# Reading a nanobody interface on a GIY-YIG domain protein

The starting design is a 117-residue nanobody that rests its CDR loops and part of its framework against a strand, a helix and nearby loops of a GIY-YIG domain-containing protein from Streptomycetaceae.

Target: MTLGDQGGLGNYAEFKLSITQALGDQLAEHLAALTKAPLTAENLAKLPPLKGVYQLYRHGKLVYIGKADKSLPQRLSKHLRKLSGRENTDIDQITFTALSVDEDFNAVTPEELLIKKHQGDGEAPWNYNGFGINDPGRERDTTFFGPDHFDQLYPARLDWVIDGLPVGNVDLKSLLHIAKTNLPYTFRYAYYRDKKKVEFYAGFEIALATSEMTADEFFQLVSAQLPSPWQITVLPGYVVMYPEKLRSKSARKYYIEGESFPPDDLT

Starting nanobody: EVQLVESGGGLVQPGRSLTLSCAASGFTFDRYYMGWYRQAPGKQRELVAAILPRVPNYADSVKGRFTISRDNAKNSIYLQMNSLRPEDTALYYCAALGLRKLEKLYWGQGTQVTVSS

The predicted pose of the binder on its target:
């Protein structure tokens, strides 16, 4: 059986399951029959906004199996954005396939069946190396991230261009919010969920001559405005800013009072 | 009481360099970050370069060509302008930019830079 019957793009198909006969082999066979498409905004705009399952490939090798609970193009667009903000991805070599899945599988989902099939073969490494986690939480900020962790393999880009910055005098509260919204990775900073404490930042101003700068330039500039002991710490896949002098076992860079430091220089 | 005095303007040929200076008095210089603005005829004043104590930022039109610097011992800032173009012709103002929202913004009287063959 082939899925060459084209209701659409060759990288997309609908799949109707008998609930009792859904097997990982059948789902995998249907996905394997699809033509992989580059993970691009143009190709994602062609997908119907349906729920289903999808696979991501890097250099033609299966790296991730996921599900979209509401919309395949919306879910895959989030992955495209995340991957665009990372080093070493070779984004031009990332492709996808997708199946629309209309049936409700209460006991075992199509995603779980595909994961079981492929993890038994040693495939889909992104399903278990941290790819699905955007913010590991405060408790992970100082800990070790192993060399096979997604964020170590594909660290957050500091050459990412933050745009939409207001030219002229801008308060730091507004500036941090714009950057947090623009960045394709987590930027967590003290007080951001505290309606009262976040007003601390509104008392600081920065004069911007440009509407865009790299994340590296941005973090250096912001750190220059904040007094000791404020520190911005670049972790493998995310960035944190707190009034703290803690060392992190997997830090890539620190920004303190307008200067940047590799992790070794703070010893 | 507060004074910002610019100097170093003049007429230069395209492709040449010029250094502007701004001497500040009448306030605690190291508590302010400083900037250079410019205003061409018929245009609004625009921020060209600003410097927090050690961190500059630049308008896109001058990035790579202009360098702002700061000497706290002399209460002065400078603007090194390289590879000047006719479009850089403007009245250049030194400004003291407050660190807090309610702090007053102070201006110099300006120095003219004209880039013409």
């Amino acid at each position: 059986m082939t899925l060459g019957d084209q209701g659409g793009l060759g990288n997309y198909a609908e799949f109707k399951l008998s609930i009792t006969q859904a097997l990982g082999d059948q789902l995998a066979e249907h996905l394997a029959a699809l033509t992989k498409a580059p993970l691009t905004a143009e190709n994602l705009a062609k997908l119907p906004p349906l729920k289903g399952v999808y696979q991501l490939y890097r250099h033609g090798k299966l790296v991730y199996i996921g599900k979209a609970d509401k919309s395949l193009p919306q879910r895959l667009s989030k992955h495209l954005r995340k991957l665009s903000g990372r080093e070493n991805t070779d984004i031009d070599q990332i492709t996808f396939t997708a199946l629309s899945v209309d049936e409700d599988f209460n006991a075992v989902t199509p995603e779980e069946l595909l994961i079981k099939k492929h993890q038994g073969d040693g495939e889909a490494p992104w399903n278990y190396n941290g790819f699905g986690i955007n913010d590991p939480g405060r408790e992970r900020d100082t800990t070790f991230f192993g060399p096979d962790h997604f964020d170590q393999l594909y660290p957050a880009r500091l050459d990412w261009v933050i745009d939409g910055l207001p030219v002229g005098n801008v308060d730091l509260k507004s500036l941090l919010h714009i950057a947090k919204t623009n960045l394709p990775y987590t930027f967590r900073y003290a007080y951001y969920r505290d309606k009262k404490k976040v007003e601390f930042y509104a008392g600081f101003e920065i004069a911007l001559a440009t509407s865009e700068m790299t994340a590296d330039e941005f973090f250096q500039l912001v750190s220059a405005q904040l007094p000791s002991p404020w520190q911005i710490t670049v972790l493998p896949g995310y960035v944190v800013m707190y009034p703290e002098k803690l060392r992190s076992k997997s830090a890539r860079k620190y920004y303190i009072e307008g200067e940047s430091f590799p992790p070794d220089d703070l010893t | 009481e507060v004074q910002l005095v610019e100097s170093g303007g003049g007429l230069v040929q395209p492709g040449r360099s010029l250094t502007l200076s701004c001497a500040a008095s009448g306030f605690t210089f190291d508590r302010y970050y400083m900037g250079w603005y410019r205003q061409a005829p018929g245009k609004q004043r625009e921020l060209v370069a600003a410097i927090l104590p050690r961190v500059p930022n630049y308008a896109d039109s001058v990035k790579g060509r202009f360098t702002i610097s700061r000497d706290n011992a002399k209460n002065s800032i400078y603007l090194q302008m390289n590879s000047l173009r006719p479009e850089d012709t403007a009245l250049y103002y030194c400004a003291a930019l407050g660190l807090r929202k309610l702090e007053k913004l102070y201006w110099g009287q300006g120095t003219q830079v004209t880039v013409s063959s």

Numbering is sequential along each chain; here, every residue numbered above 200 is the target's. The nanobody's L52 and V55 lie against the helix around L221, while L47 and N57 meet the stretch from A207 to A209. R54 pairs with E259, Y33 touches I206 and A207, and CDR3 runs beside E205.

All structures and outcomes are computed: a prediction model's score, not an experiment, decides each verdict. Each candidate is built on and compared with the best design so far, called the reference.

## CDR2 and neighbouring CDR1

Q: What does R54->E do?

A: Predicted affinity falls sharply. R54 forms a salt bridge with E259 and a hydrogen bond to the backbone of E257. Glutamate can supply neither and would bring negative charge to an acidic patch, which may explain why no reliable pose emerges.

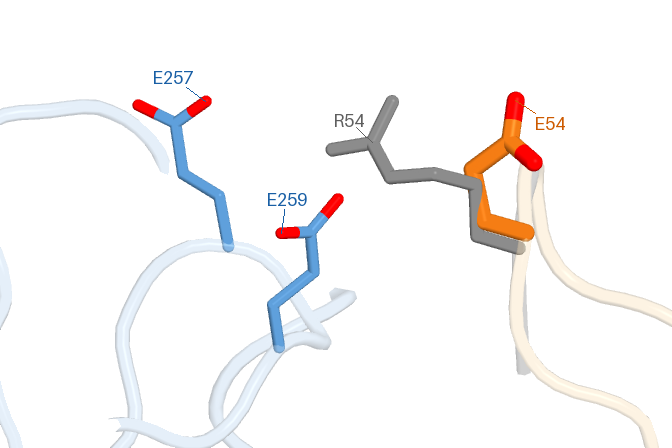
R54->E laid onto the reference pose near E257 and E259, with the old side chain gray, the new one orange and target residues blue. Each close-up shows one of several predicted models, with close polar atoms joined by dashes; some don't hold up in repeat predictions, and the text doesn't count them.

Q: How does N57->T fare?

A: It is far inferior by the score. N57 hydrogen-bonds to the backbone of A207 and A209 and rests against L208. The candidate cannot be placed with confidence; threonine is also polar, but probably lacks the amide's reach and geometry.

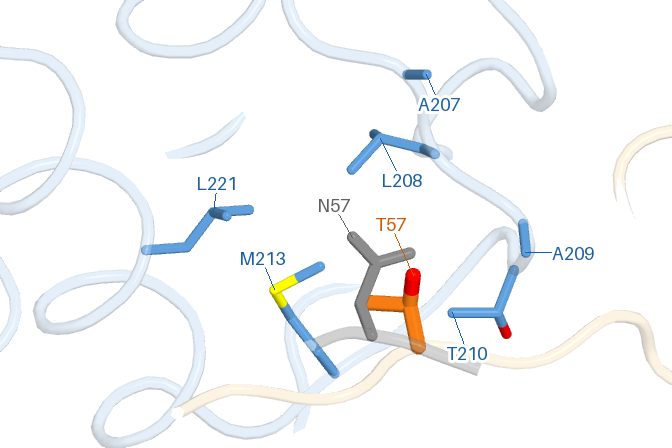
N57->T beside target residues A207 to T210, M213 and L221.

Q: What about Y33->I/Y58->N?

A: The pair is predicted to be very harmful, and the pose becomes uncertain. Isoleucine lacks the hydroxyl that Y33 can offer the A207 backbone, while Y58 only grazes A209 and T210 in the reference. Neither mutation is tested alone, so the blame cannot be assigned.

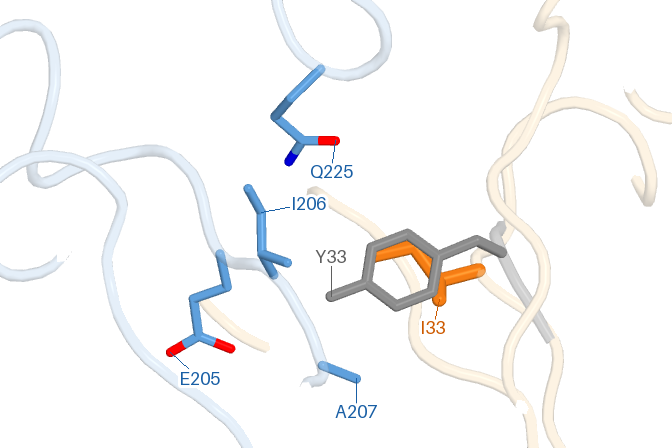
Y33->I laid onto the reference pose near E205, I206, A207 and Q225.

Q: Where does N57->H land?

A: Far below the reference by the score, with no dependable pose. Histidine can donate and accept hydrogen bonds, but its ring presumably cannot meet the backbone of A207 and A209 as asparagine does. The starting design remains the reference.

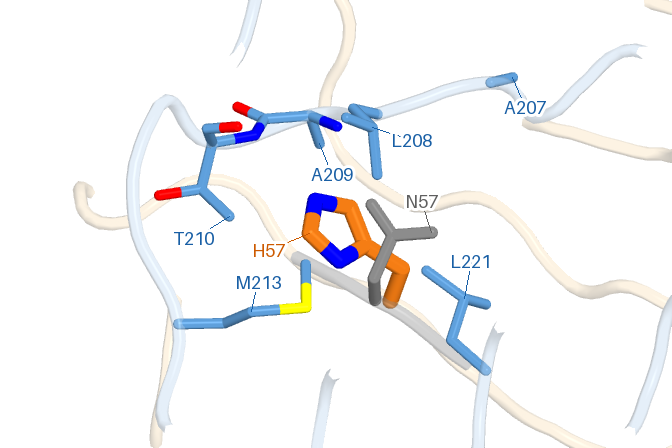
N57->H laid onto the reference pose near A207 to T210, M213 and L221.

## CDR3 beside the target strand

Q: What follows from L99->R?

A: Predicted affinity rises greatly, and this candidate becomes the reference. Position 99 keeps its backbone pairing with E205, and the long arginine side chain now bonds to the Q225 backbone. Y33 also shifts from I206 and A207 to a hydrogen bond with Q225, so the gain may reflect a wider rearrangement.

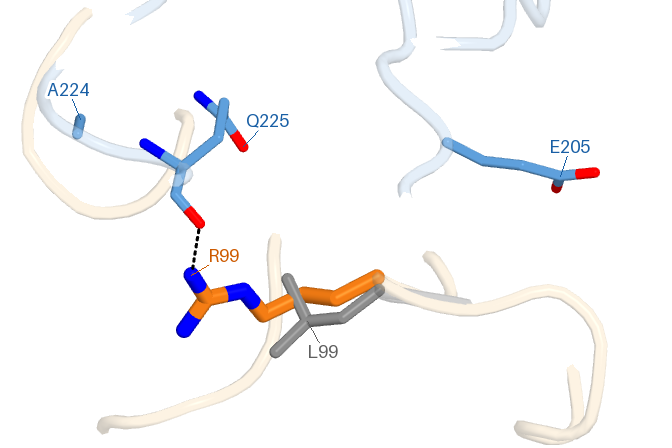
L99->R with target residues E205, A224 and Q225.

Q: How does R99->Y compare?

A: It is far inferior by the score. Where arginine engages E205 and Q225, tyrosine yields no trustworthy placement. A rigid aromatic ring may fit poorly between the strand and the helix.

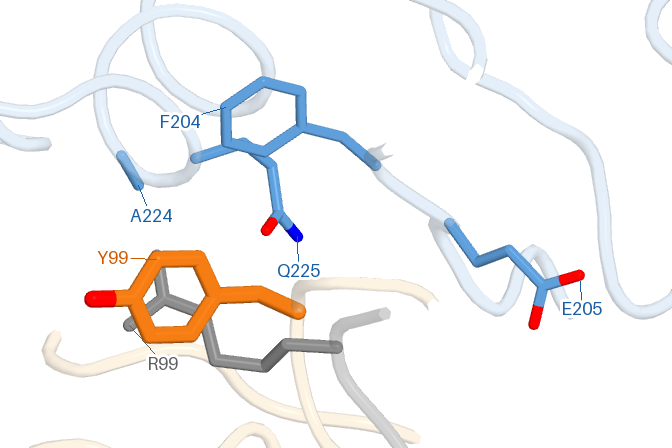
R99->Y near F204, E205, A224 and Q225.

Q: And R100->H, one residue along?

A: Predicted affinity falls. R100 lies against F204, whereas histidine makes a hydrogen bond to the G203 backbone instead. The new bond apparently does not repay the lost packing, and R100 stays.

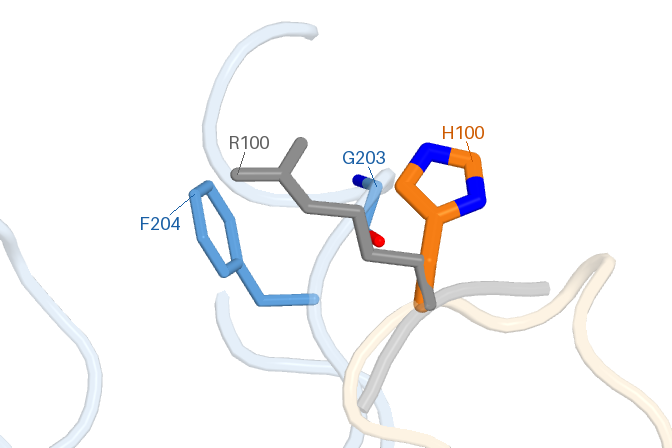
R100->H beside G203 and F204.

Q: What is the effect of R99->P?

A: It is predicted to be harmful. Position 99 loses its hold on E205 and Q225, although K101 gains contact with G203. Proline has no backbone NH and restricts the loop, both plausible obstacles to pairing with a strand.

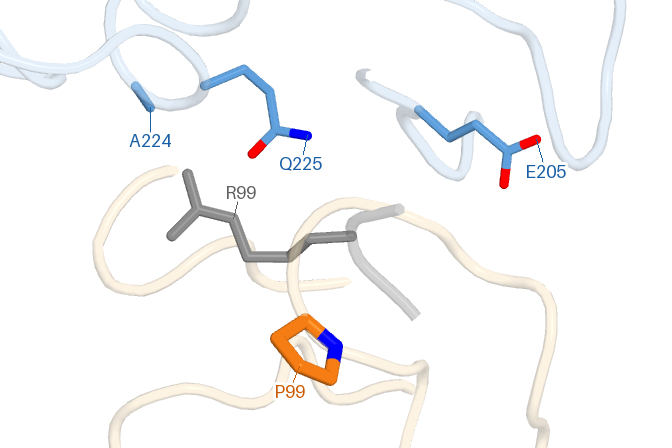
R99->P near E205, A224 and Q225.

## Around the target's I206 to T210 stretch

Q: What happens with N57->F?

A: Predicted affinity drops steeply, and no convincing pose is found. The phenylalanine side chain cannot hydrogen-bond to A207 or A209. Taken with threonine and histidine, this suggests that the site needs both the shape and the polarity of asparagine.

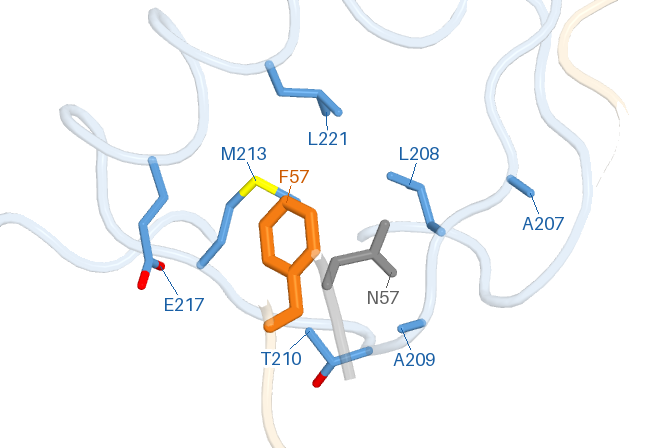
N57->F among A207 to T210, M213, E217 and L221.

Q: How does Y33->T/L105->N fare?

A: It is superior by the score, and both mutations are carried forward. Y33's bond to Q225 disappears, and neither T33 nor either residue at 105 touches the target consistently. Elsewhere, K101 gains backbone pairing with G203, and L52 trades L221 for I206. The benefit seems indirect and cannot be credited to either mutation alone.

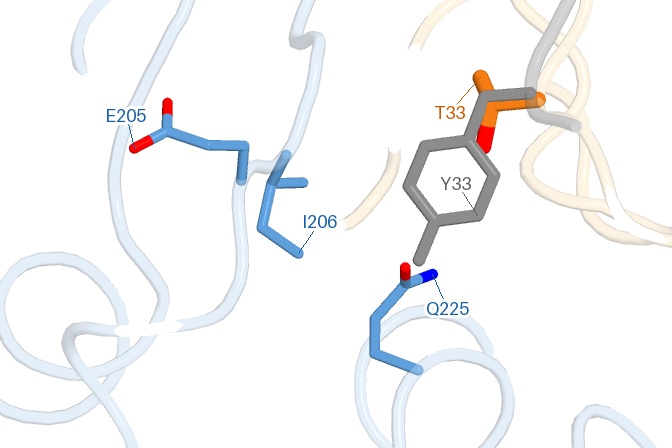
Y33->T near E205, I206 and Q225.

## CDR2 between the helix and the acidic patch

Q: What does P53->K do?

A: It is predicted to be helpful and joins the reference. Proline only brushes A224, whereas lysine lies against it, bonds to its backbone and forms a salt bridge with E257. L52 moves from I206 onto L221 and A224, while R54 loses its bridge to E259. Lysine seems well suited here, with a long stem for packing and a positive tip for the acidic patch.

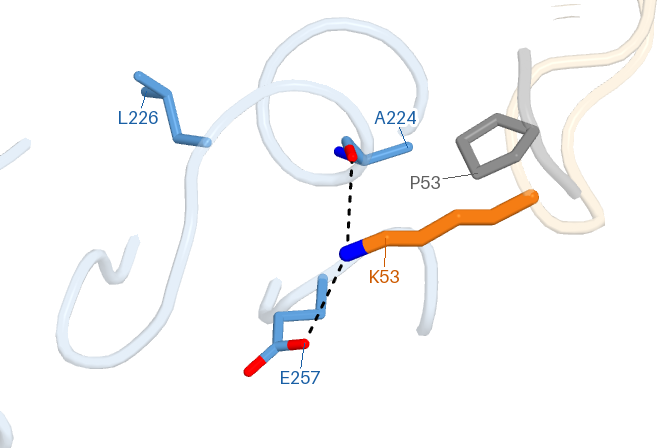
P53->K with A224, L226 and E257.

Q: What comes of R54->K/L102->T?

A: The pair is predicted to be harmless, but brings no clear gain and is not kept. Like R54 in this reference, K54 only skims E259, and position 102 has no lasting target contact either way. The positive charge is preserved, so there is probably little to lose.

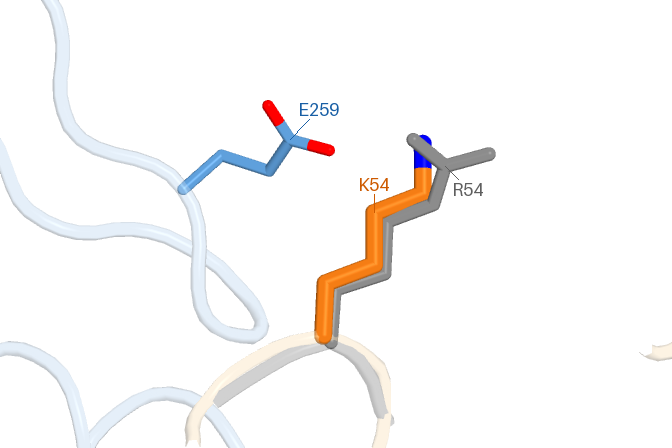
R54->K beside E259.

Q: What about L52->P/R54->E?

A: This candidate is inferior by the score. L52 touches L221, A224 and Q225, but proline retains only L221, and E54 sits near the like-charged E259. K53 also gives up A224 and its salt bridge, moving toward the E257 backbone, G258 and E259. Lost packing and repulsion could both contribute.

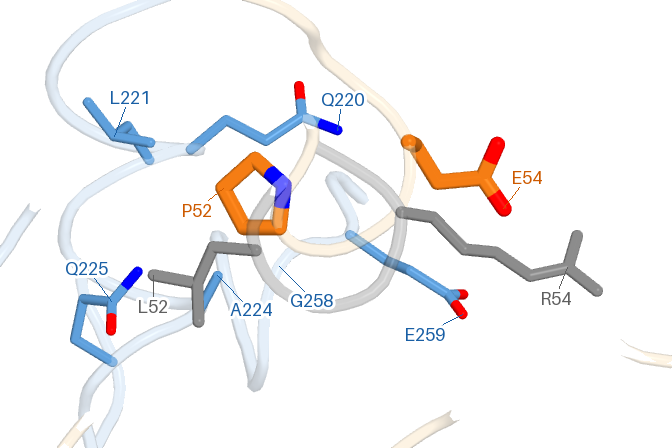
L52->P/R54->E near Q220, L221, A224, Q225, G258 and E259.

Q: How does L52->I compare?

A: Predicted affinity is about the same, so L52 stays. Isoleucine keeps L221 and A224 while letting go of Q225, suggesting that a similar hydrophobic side chain covers this helix well enough.

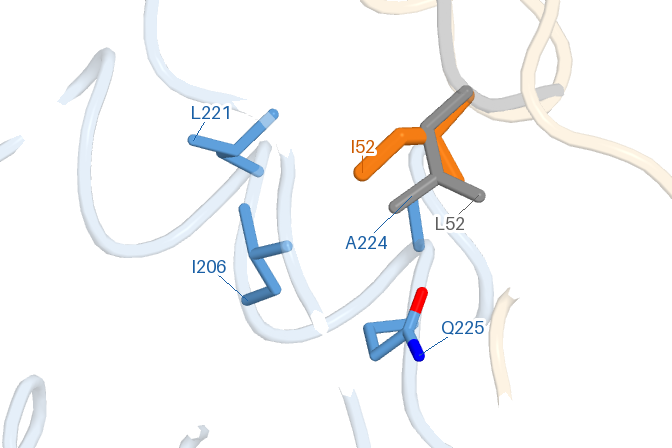
L52->I with I206, L221, A224 and Q225.

## CDR3 near E205 and Q225

Q: What does R99->Q do?

A: It scores about level with the reference, which stands. Glutamine loses arginine's side-chain hydrogen bonds to A224 and Q225, but rests against Q225 and keeps the bonds from its own backbone to E205 and Q225. Those backbone bonds may be what matters most in this setting.

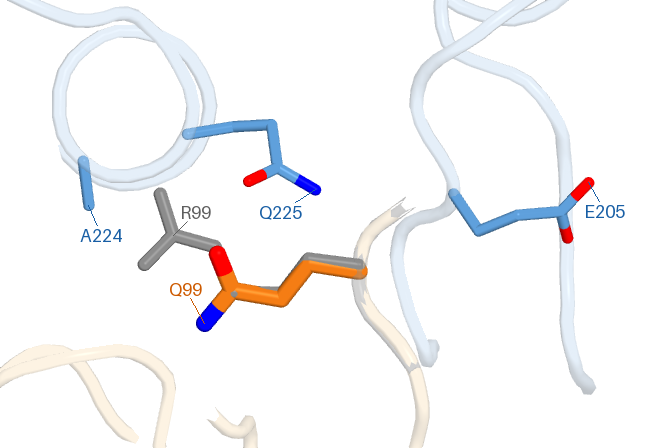
R99->Q near E205, A224 and Q225.

Q: Where does G98->E land?

A: It is predicted to be neutral and is not retained. Glycine and glutamate both make only marginal contact with E205, so the added charge probably stays clear of the target.

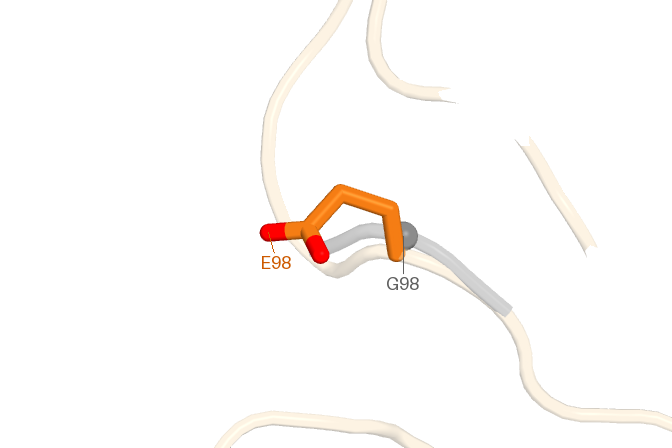
G98->E, with no target residue close enough to be drawn.

Q: What happens with R99->L, which restores the starting residue?

A: Predicted affinity hardly moves, and R99 stays. Like glutamine, leucine keeps the backbone bonds to E205 and Q225 and leans on Q225. Arginine's large earlier advantage thus appears to depend on its surroundings, which now include T33, K53 and N105; the contacts do not settle why.

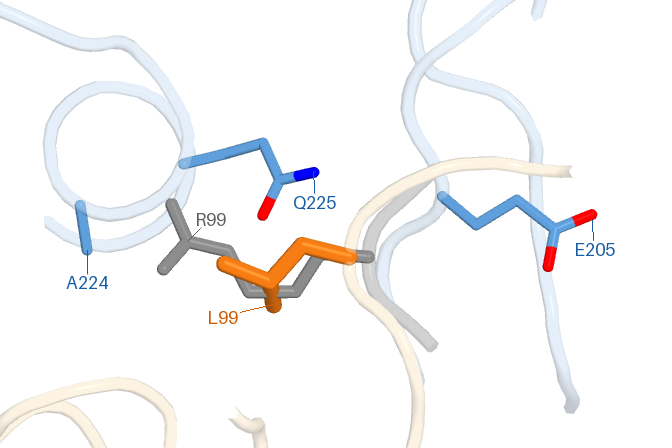
R99->L near E205, A224 and Q225.

## The interface as a whole

The best design carries Y33->T/P53->K/L99->R/L105->N. It is far superior to the start by the score, and its interface is predicted with confidence.

Final nanobody: EVQLVESGGGLVQPGRSLTLSCAASGFTFDRYTMGWYRQAPGKQRELVAAILKRVPNYADSVKGRFTISRDNAKNSIYLQMNSLRPEDTALYYCAALGRRKLEKNYWGQGTQVTVSS

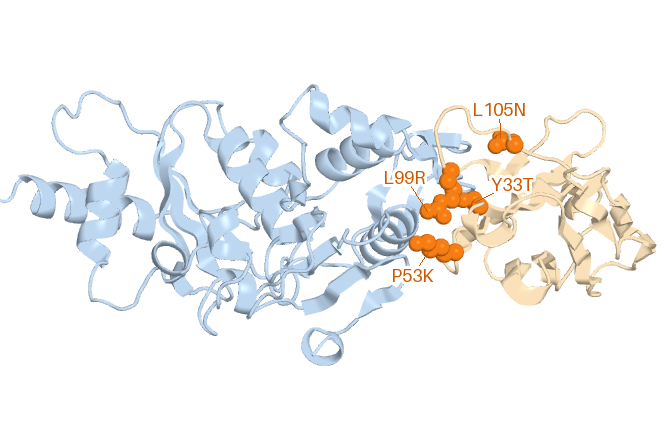
The final complex, with the target pale blue, the nanobody pale orange and the side chains that differ from the start as orange spheres.

The predictions favor a binder that satisfies this target's exposed backbone: asparagine at 57 for A207 and A209, and a CDR3 whose backbone at 99 and 101 pairs with E205 and G203. Arginine is the most dependable choice at 99, though glutamine and leucine match it in the final setting, and it is preferred to histidine at 100.

The favored design also covers the helix around L221 and A224 with V55 and leucine or isoleucine at 52, while framework residues L47 and D60 meet A207 to T210. Positive charge suits the E257 and E259 patch, with lysine at 53 and arginine or lysine at 54. T33 and N105 are supported only as a pair.

The predictions argue against replacing N57, putting glutamate at 54, placing proline or tyrosine at 99, and using the combinations Y33->I/Y58->N or L52->P/R54->E.